The target is the response regulatory domain of SSK1, an oxidative stress response two-component system protein from Candida albicans.

Target sequence: SVLVVEDNAINQAILGAFLRKRKIHYQIAKNGQEAIDKWKKGGFHLVLMDIQLPVKSGIEATKEIRHLEKLNRIGVFHENEIGKNVIINEEDRLTSNTFRSPVIIVALTASSNSSVDKTNALTAGCNDYLTKPVNLVWLQNKITEWG

Starting minibinder: SSSDERFRREIREQLRELIRQLKEARRQGSGRSRDVREIIRDLRDIAREFFGEDSDEIIELLNQ

Predicted complex (target, then binder):
Amino acid sequence: SVLVVEDNAINQAILGAFLRKRKIHYQIAKNGQEAIDKWKKGGFHLVLMDIQLPVKSGIEATKEIRHLEKLNRIGVFHENEIGKNVIINEEDRLTSNTFRSPVIIVALTASSNSSVDKTNALTAGCNDYLTKPVNLVWLQNKITEWG
Amino acid sequence: SSSDERFRREIREQLRELIRQLKEARRQGSGRSRDVREIIRDLRDIAREFFGEDSDEIIELLNQ
């Protein structure tokens, strides 16, 4: 399943239509907090994360998802990164069996000319990026690459 | 309502921009020809989904 994090109804509609034509199951989150809440339920292997979100940005949501993955020991990590004997709060615990590897996060950036946005997305933990309006050839390539 | 008309106008403008990007990719040989053909078909279907019989303008842009 794919989680689309986008507050713009136009982008939601077009991305949704494209994913439906590919017969890809997806859900929409309208802000960073909703993205985290839905992602926590499990079942997503790919997140398309608009980093230009109001309130809780895509950068902040990405960092929180990566932090939660680290706390729950999803993927490879060093003990020095989270400390030994860390006690996980109940709200931070991931219980679904679908969390076998870190989720792939592809950032959706507002401008092709903004190297700062690309650097911030990758530093926050995104695996890749696409510029908006989303180039469908590039989107298809990324779905194939990460899907 | 007037918000529905604005929504449809904005979708049309976004589709025109996506078509422009697709034509540029096609001219430059970017991406696989199979992928470009699939995207053309998808854009036709998307235009019909949002505009029905009013999709002819968008479809003609795709054929150019």

Every structure and outcome here is a model's prediction of the interface, and none comes from an experiment.

The first step makes F7Y in the binder's helix 1 and E49W in helix 2. The starting design has no reliable pose, so neither old residue has contacts to report. The variant underperforms in silico. It also lacks a reliable pose, leaving the loss unexplained, and the starting design remains the parent sequence.

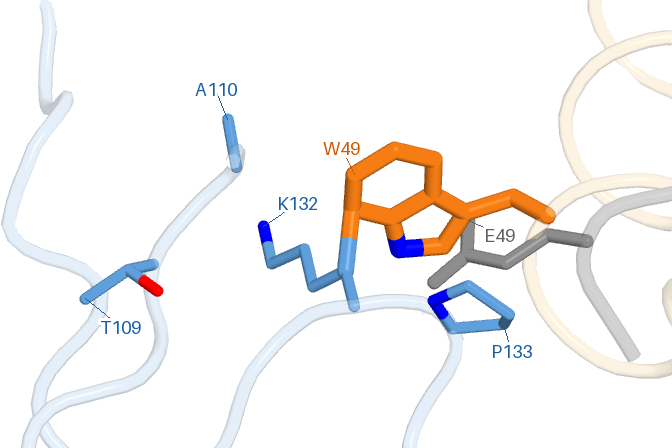
E49W near target Thr109, Ala110, Lys132 and Pro133, with the old binder laid onto the new pose, the old side chain gray, the new one orange and target residues blue. Throughout, dashed lines are the polar contacts of just the one model drawn; a bond that most other predictions lack is treated as absent in the text.

Step 2 changes two helix 2 residues, again without known contacts, through L43P and D45W. By the model, this variant is less likely to bind, and it is dropped. No dependable pose emerges, though a proline in mid-helix may well disrupt the backbone.

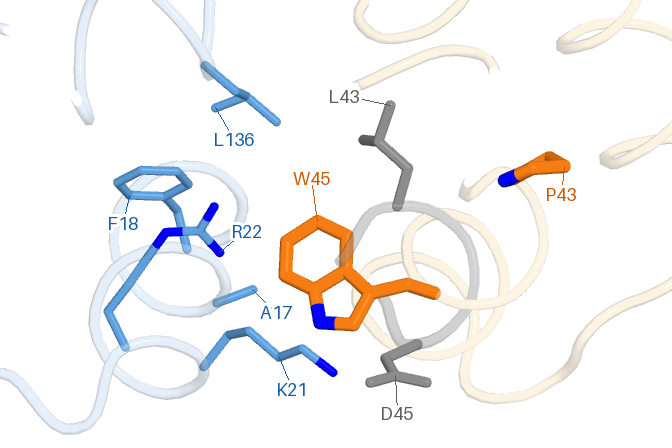
L43P and D45W with target Ala17, Phe18, Lys21, Arg22 and Leu136.

Step 3 pairs L18H in helix 1 with V36I in helix 2, neither having an established partner. The result outperforms the start in silico and becomes the parent sequence. A credible pose now appears: His18 rests against target Ile14, Pro133 and Leu136, while Ile36 only grazes target Val137. Histidine, which can both pack and hydrogen-bond, looks the likelier contributor, but the changes are not tested separately.

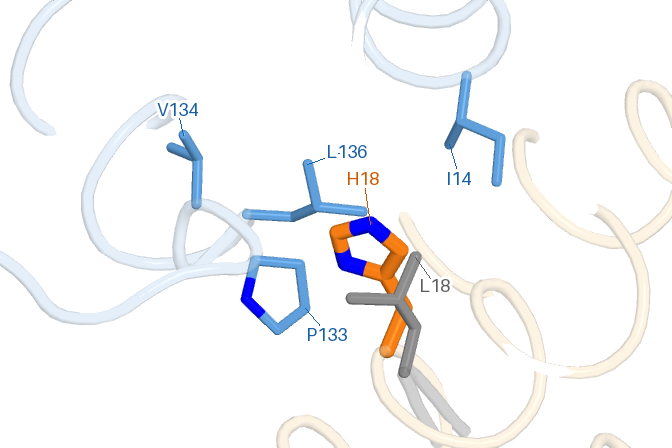
L18H with target Ile14, Pro133, Val134 and Leu136.

In step 4, I11K replaces a helix 1 residue lying against target Ile10 and Ile14, and D35Q a helix 2 residue touching target Gln140. The pair is expected to reduce affinity sharply and is discarded. The pose becomes uncertain, plausibly because lysine brings a charge into a hydrophobic contact.

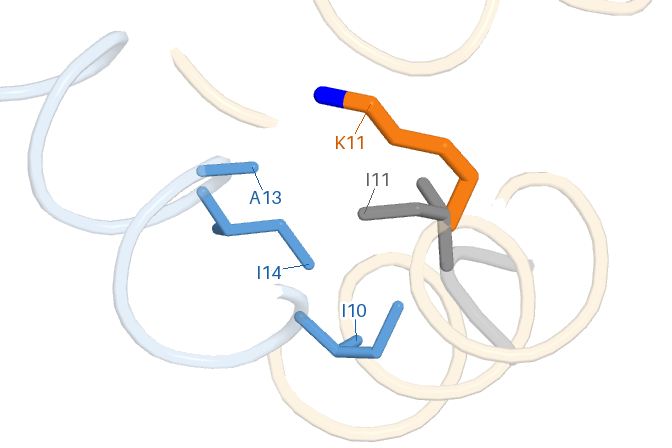
I11K with target Ile10, Ala13 and Ile14, the variant laid onto the earlier design's pose.

Step 5 tries F7W and E49R. Binder Phe7 touches target Ile10, and Glu49 just brushes target Ala17. This variant underperforms badly in silico, so the parent sequence stands. There is no trustworthy pose to inspect. Tryptophan may be too bulky, or arginine may be repelled by the target's Arg20 and Lys21.

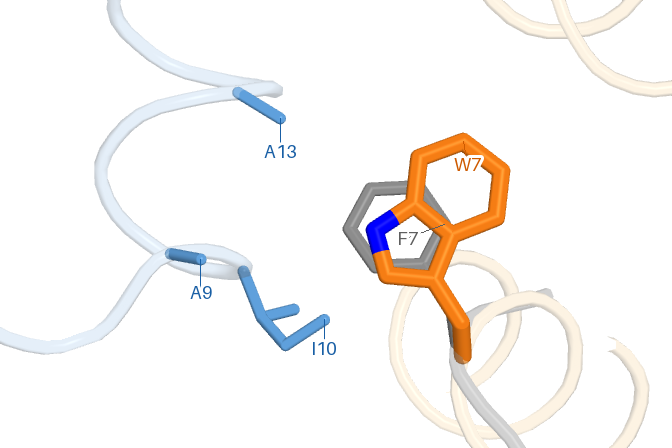
F7W with target Ala9, Ile10 and Ala13, the variant laid onto the earlier design's pose.

Step 6 combines F7I, at the same contact with target Ile10, and I39F, where the helix 2 isoleucine sits among target Phe18, Leu136 and Val137. The model finds binding far less likely, and neither change is kept. The pose is again unresolved. A phenyl ring could overfill the space at 39, while losing the ring at 7 could also cost packing.

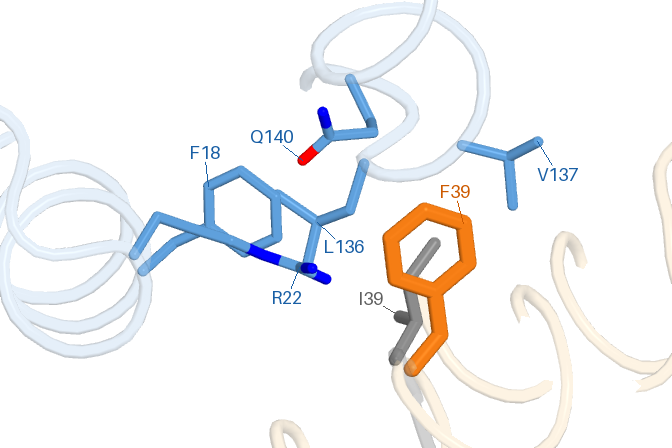
I39F with target Phe18, Arg22, Leu136, Val137 and Gln140.

Step 7 introduces Q14E and I46K. In helix 1, Gln14 touches target Ile10, Ile14 and Pro133 and hydrogen-bonds to Asn11. In helix 2, Ile46 lies against target Ala17, Phe18 and Lys21. A large drop in affinity is expected, and the variant is set aside. No clear pose survives. Both changes put charge on largely nonpolar surface, and the new lysine would also face the target's Lys21.

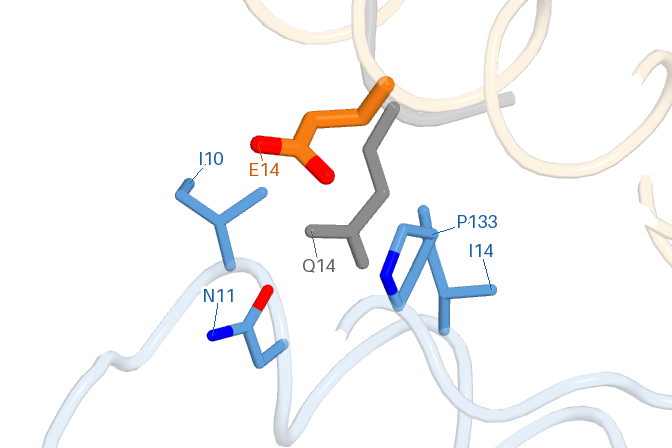
Q14E with target Ile10, Asn11, Ile14 and Pro133, the variant laid onto the earlier design's pose.

Step 8 makes L43V and F50V in helix 2, where Leu43 meets target Leu136 and Phe50 meets target Ala13. In silico the variant falls far below the parent sequence, which stays. It has no settled pose. Valine may be too short at either site, and its branching close to the backbone suits a helix poorly.

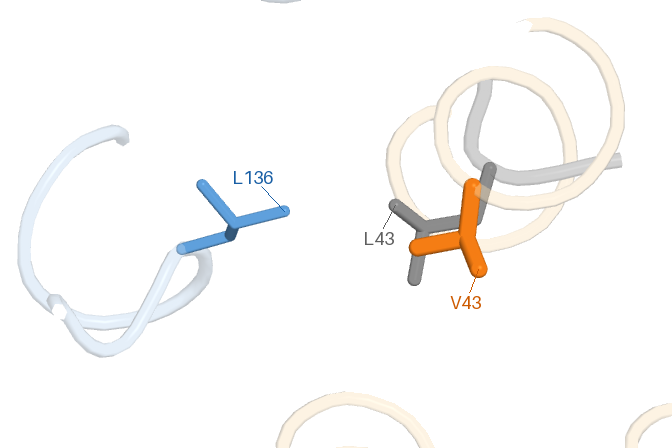
L43V with target Leu136.

Step 9 brings A25M and I39V. Ala25, in helix 1, hardly reaches target Val137, while binder Ile39 contacts target Phe18, Leu136 and Val137. The pair is expected to enhance affinity and enters the parent sequence. Met25 now packs against Val137, and Val39 keeps the isoleucine's partners. Binder Gln21 and Asp42 gain target Asn135 and Phe18 respectively, while binder Gln14, His18 and Asp35 lose target Pro133, Ile14 and Gln140 respectively. The longer residue at 25 and the smaller one at 39 may together let the helices seat better.

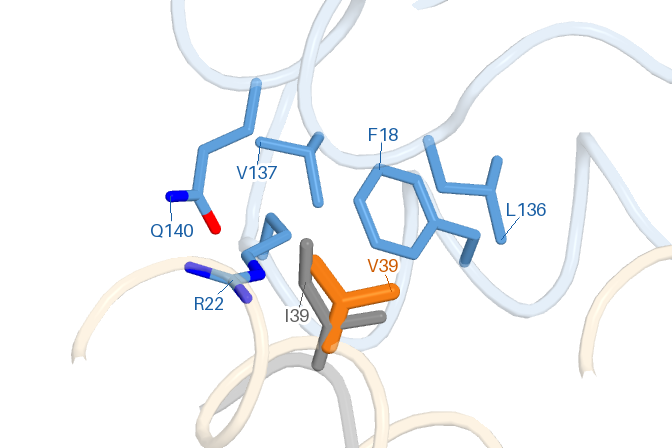
I39V with target Phe18, Arg22, Leu136, Val137 and Gln140.

Step 10 tests E10V and F50V. Glu10, in helix 1, leans on target Ile10, and Phe50 on target Ala13. The variant is much less likely to bind, by the model, and is rejected. Val10 still touches Ile10, but Val50 makes no lasting contact. Binder Ile11 and Leu15 lose target Ile14, and Val39 loses target Phe18. F50V is common to this step and step 8, suggesting that the large ring helps hold this end of the interface.

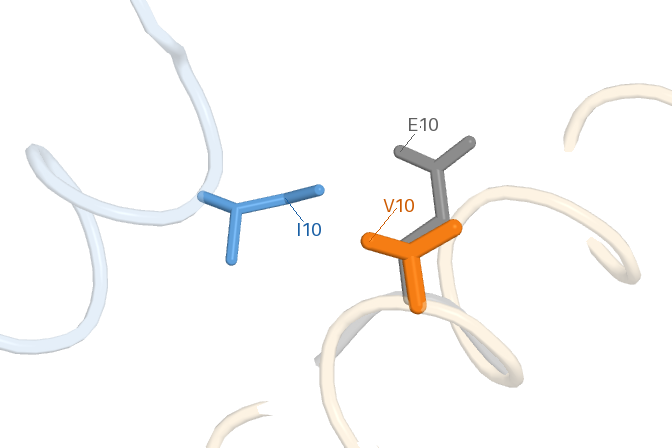
E10V with target Ile10.

In step 11 the changes are I11L and D42N. Binder Ile11 contacts target Ile10 and Ile14, while Asp42, in helix 2, touches target Phe18 and Lys21 and forms a salt bridge with Arg22. By the model, the variant is more likely to bind, and it becomes the parent sequence. Leu11 keeps the same partners, as does Asn42, now with a hydrogen bond to Arg22. Binder Glu49 takes over a salt bridge to target Lys21 from Asp45, Met25 reaches target Trp138, and His18 trades target Pro133 for Ile14. A neutral amide may sit more comfortably beside Phe18 than a carboxylate, and leucine generally favors a helix.

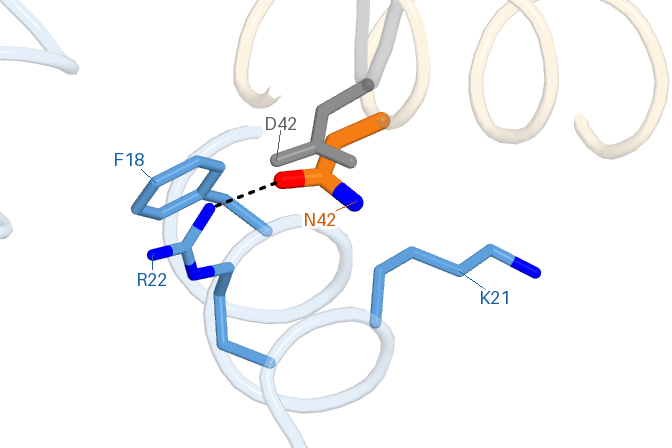
D42N with target Phe18, Lys21 and Arg22.

Step 12 applies N42D, at the hydrogen bond to target Arg22, along with S55I at a helix 3 position with no steady target contact. The variant underperforms in silico and is not retained. The salt bridge from Asp42 to Arg22 returns, as does that from binder Asp45 to target Lys21, yet binder Gln14, Val39 and Ile46 lose their packing on target Ile14, Phe18 and Lys21 respectively. Since Ile55 also makes no steady contact, this supports a preference for asparagine at 42, although an effect of S55I on the fold cannot be excluded.

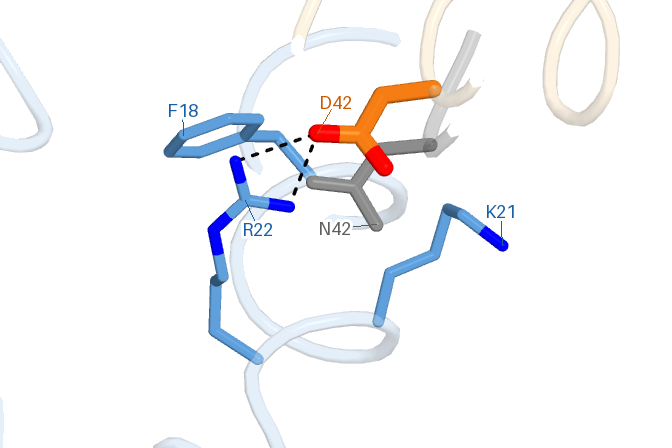
N42D with target Phe18, Lys21 and Arg22.

Step 13 makes N42Q and D45S. Asn42 engages target Phe18, Lys21 and Arg22, and Asp45 rests against Lys21. Reduced affinity is expected, so the parent sequence is unchanged. Ser45 hydrogen-bonds to Lys21, but Gln42 retains only Phe18, and binder Val39 loses that ring. The extra methylene of glutamine probably misplaces the amide that reached Arg22.

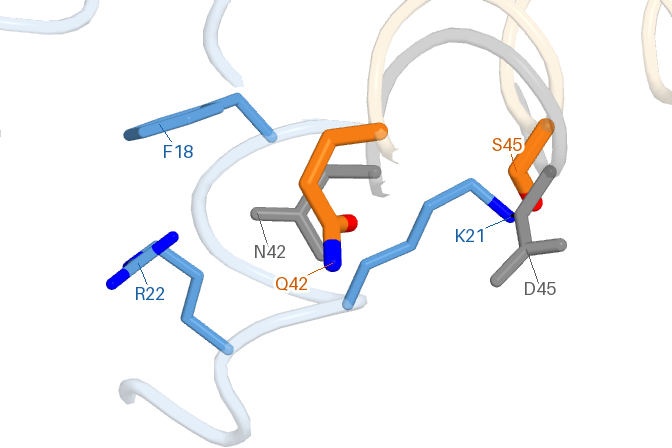
N42Q and D45S with target Phe18, Lys21 and Arg22.

Step 14 combines E10I, at the contact with target Ile10, and E38W, replacing a helix 2 glutamate that forms a salt bridge with target Arg22. Binding becomes far less likely, by the model, and both are discarded. Ile10 of the binder keeps the old contact, and Trp38 spreads over target Phe18, Arg22 and Gln140. However, the salt bridge and Asn42's hydrogen bond to Arg22 disappear, and binder Val39 loses Phe18. Added bulk seems a poor substitute for polar pairing here, though both steps that put a branched hydrophobe at 10 also fare badly.

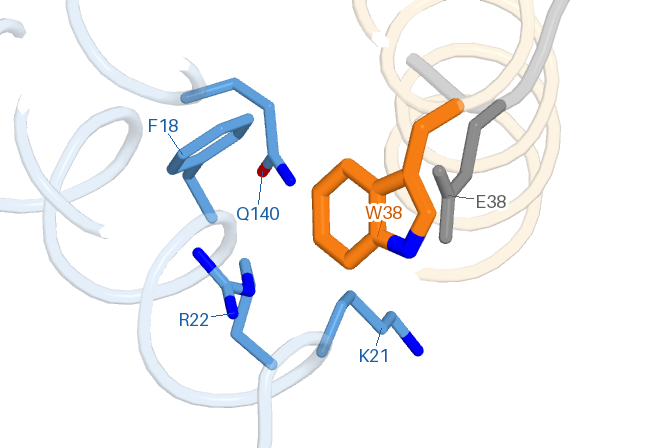
E38W with target Phe18, Lys21, Arg22 and Gln140.

Step 15 tries L15Q and E49D. Leu15, in helix 1, packs against target Ile14, and Glu49 forms salt bridges with target Arg20 and Lys21. The parent sequence outperforms this variant in silico and stays. Gln15 only skims Ile14, and Asp49 pairs with Lys21 alone. Weaker hydrophobic packing and the shorter reach of aspartate could each contribute.

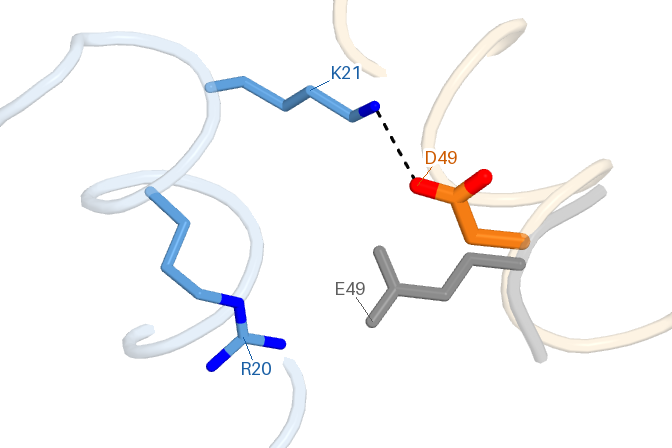
E49D with target Arg20 and Lys21.

Step 16 makes F7M and L43I, where binder Phe7 covers target Ala9 and Ile10 and Leu43 touches target Leu136. The pair is expected to reduce affinity greatly and is dropped. Met7 holds only Ile10. Ile43 still meets Leu136, but neighboring Asn42 loses its packing on target Lys21 and its hydrogen bond to Arg22. Shape appears to matter beyond hydrophobicity, whether through the flat ring at 7 or the branching at 43.

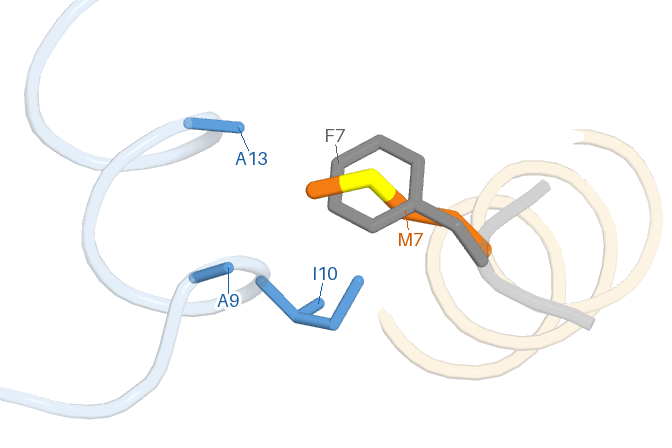
F7M with target Ala9, Ile10 and Ala13.

Step 17 pairs M25T with G31F. Met25 contacts target Val137 and Trp138, and Gly31, in the loop between helices 1 and 2, is barely within reach of Trp138. Predicted affinity is about the same, and the parent sequence is retained. Thr25 keeps Val137 and hydrogen-bonds to target Asn135, while Phe31 lies across target Val137, Trp138 and Asn141. Elsewhere, binder Gln14 gains a hydrogen bond to target Asn11, but Leu15 loses target Ile14 and Asn42 loses its bond to target Arg22. The gains and losses may simply cancel.

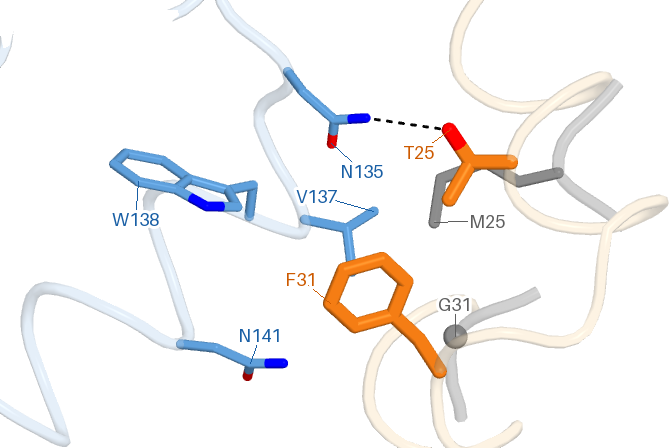
M25T and G31F with target Asn135, Val137, Trp138 and Asn141.

Step 18 introduces H18Q and D35I. His18 packs against target Ile14 and Leu136 and hydrogen-bonds to the backbone of target Val134, while Asp35 lightly touches target Val137 and Asn141. The variant underperforms by a wide margin in silico and is rejected. Gln18 preserves the backbone bond and the Leu136 contact but loses Ile14. Ile35 packs on target Val137 and Gln140, and binder Asn42 loses its bond to target Arg22. The histidine ring may supply packing that an amide cannot, though D35I could share the blame.

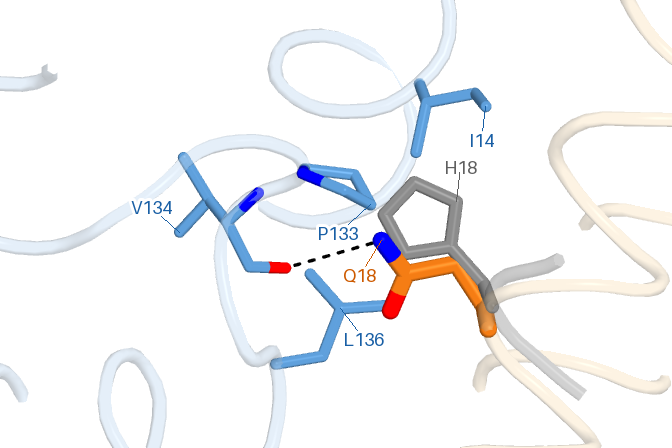
H18Q with target Ile14, Pro133, Val134 and Leu136.

The best design is the one from step 11, carrying I11L, L18H, A25M, V36I, I39V and D42N. It has a confidently predicted interface and is far more likely to bind than the start, by the model.

Final minibinder: SSSDERFRRELREQLREHIRQLKEMRRQGSGRSRDIREVIRNLRDIAREFFGEDSDEIIELLNQ

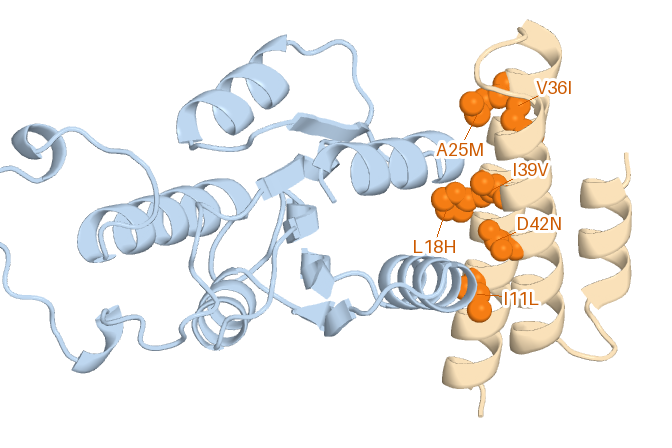
The whole final complex, with the target pale blue, the binder pale orange and the side chains that differ from the start as orange spheres.

The predictions favor two helices that cover the target's hydrophobic surface with closely fitted side chains, although paired changes leave each single preference an inference. On helix 1, Phe7, Leu11 and Leu15 cover target Ala9, Ile10 and Ile14, flanked by Glu10 and a neutral Gln14. His18 combines ring packing with a hydrogen bond to the target's Val134 backbone, and Gln21 bonds to the backbone of target Pro133. Met25 covers target Val137 and Trp138, a patch that Thr25 with Phe31 serves about equally well.

On helix 2, the model favors a small hydrophobe at 39 against target Phe18, Leu136 and Val137, leucine at 43 against Leu136, isoleucine at 46 against Ala17 and Phe18, and phenylalanine at 50 over Ala13 and Ala17. The target's basic residues call for polar partners of suitable length: Glu38 and a neutral Asn42 for Arg22, and Glu49 for Arg20 and Lys21.

The predictions argue against charge at binder positions 11, 14 and 46, bulky rings at 38 and 39, replacing Phe7 or Leu43, shrinking Phe50, and shortening or reversing the charge of Glu49. Extra salt bridges or bulk are not favored when they come at the cost of packing on target Ile14 and Phe18.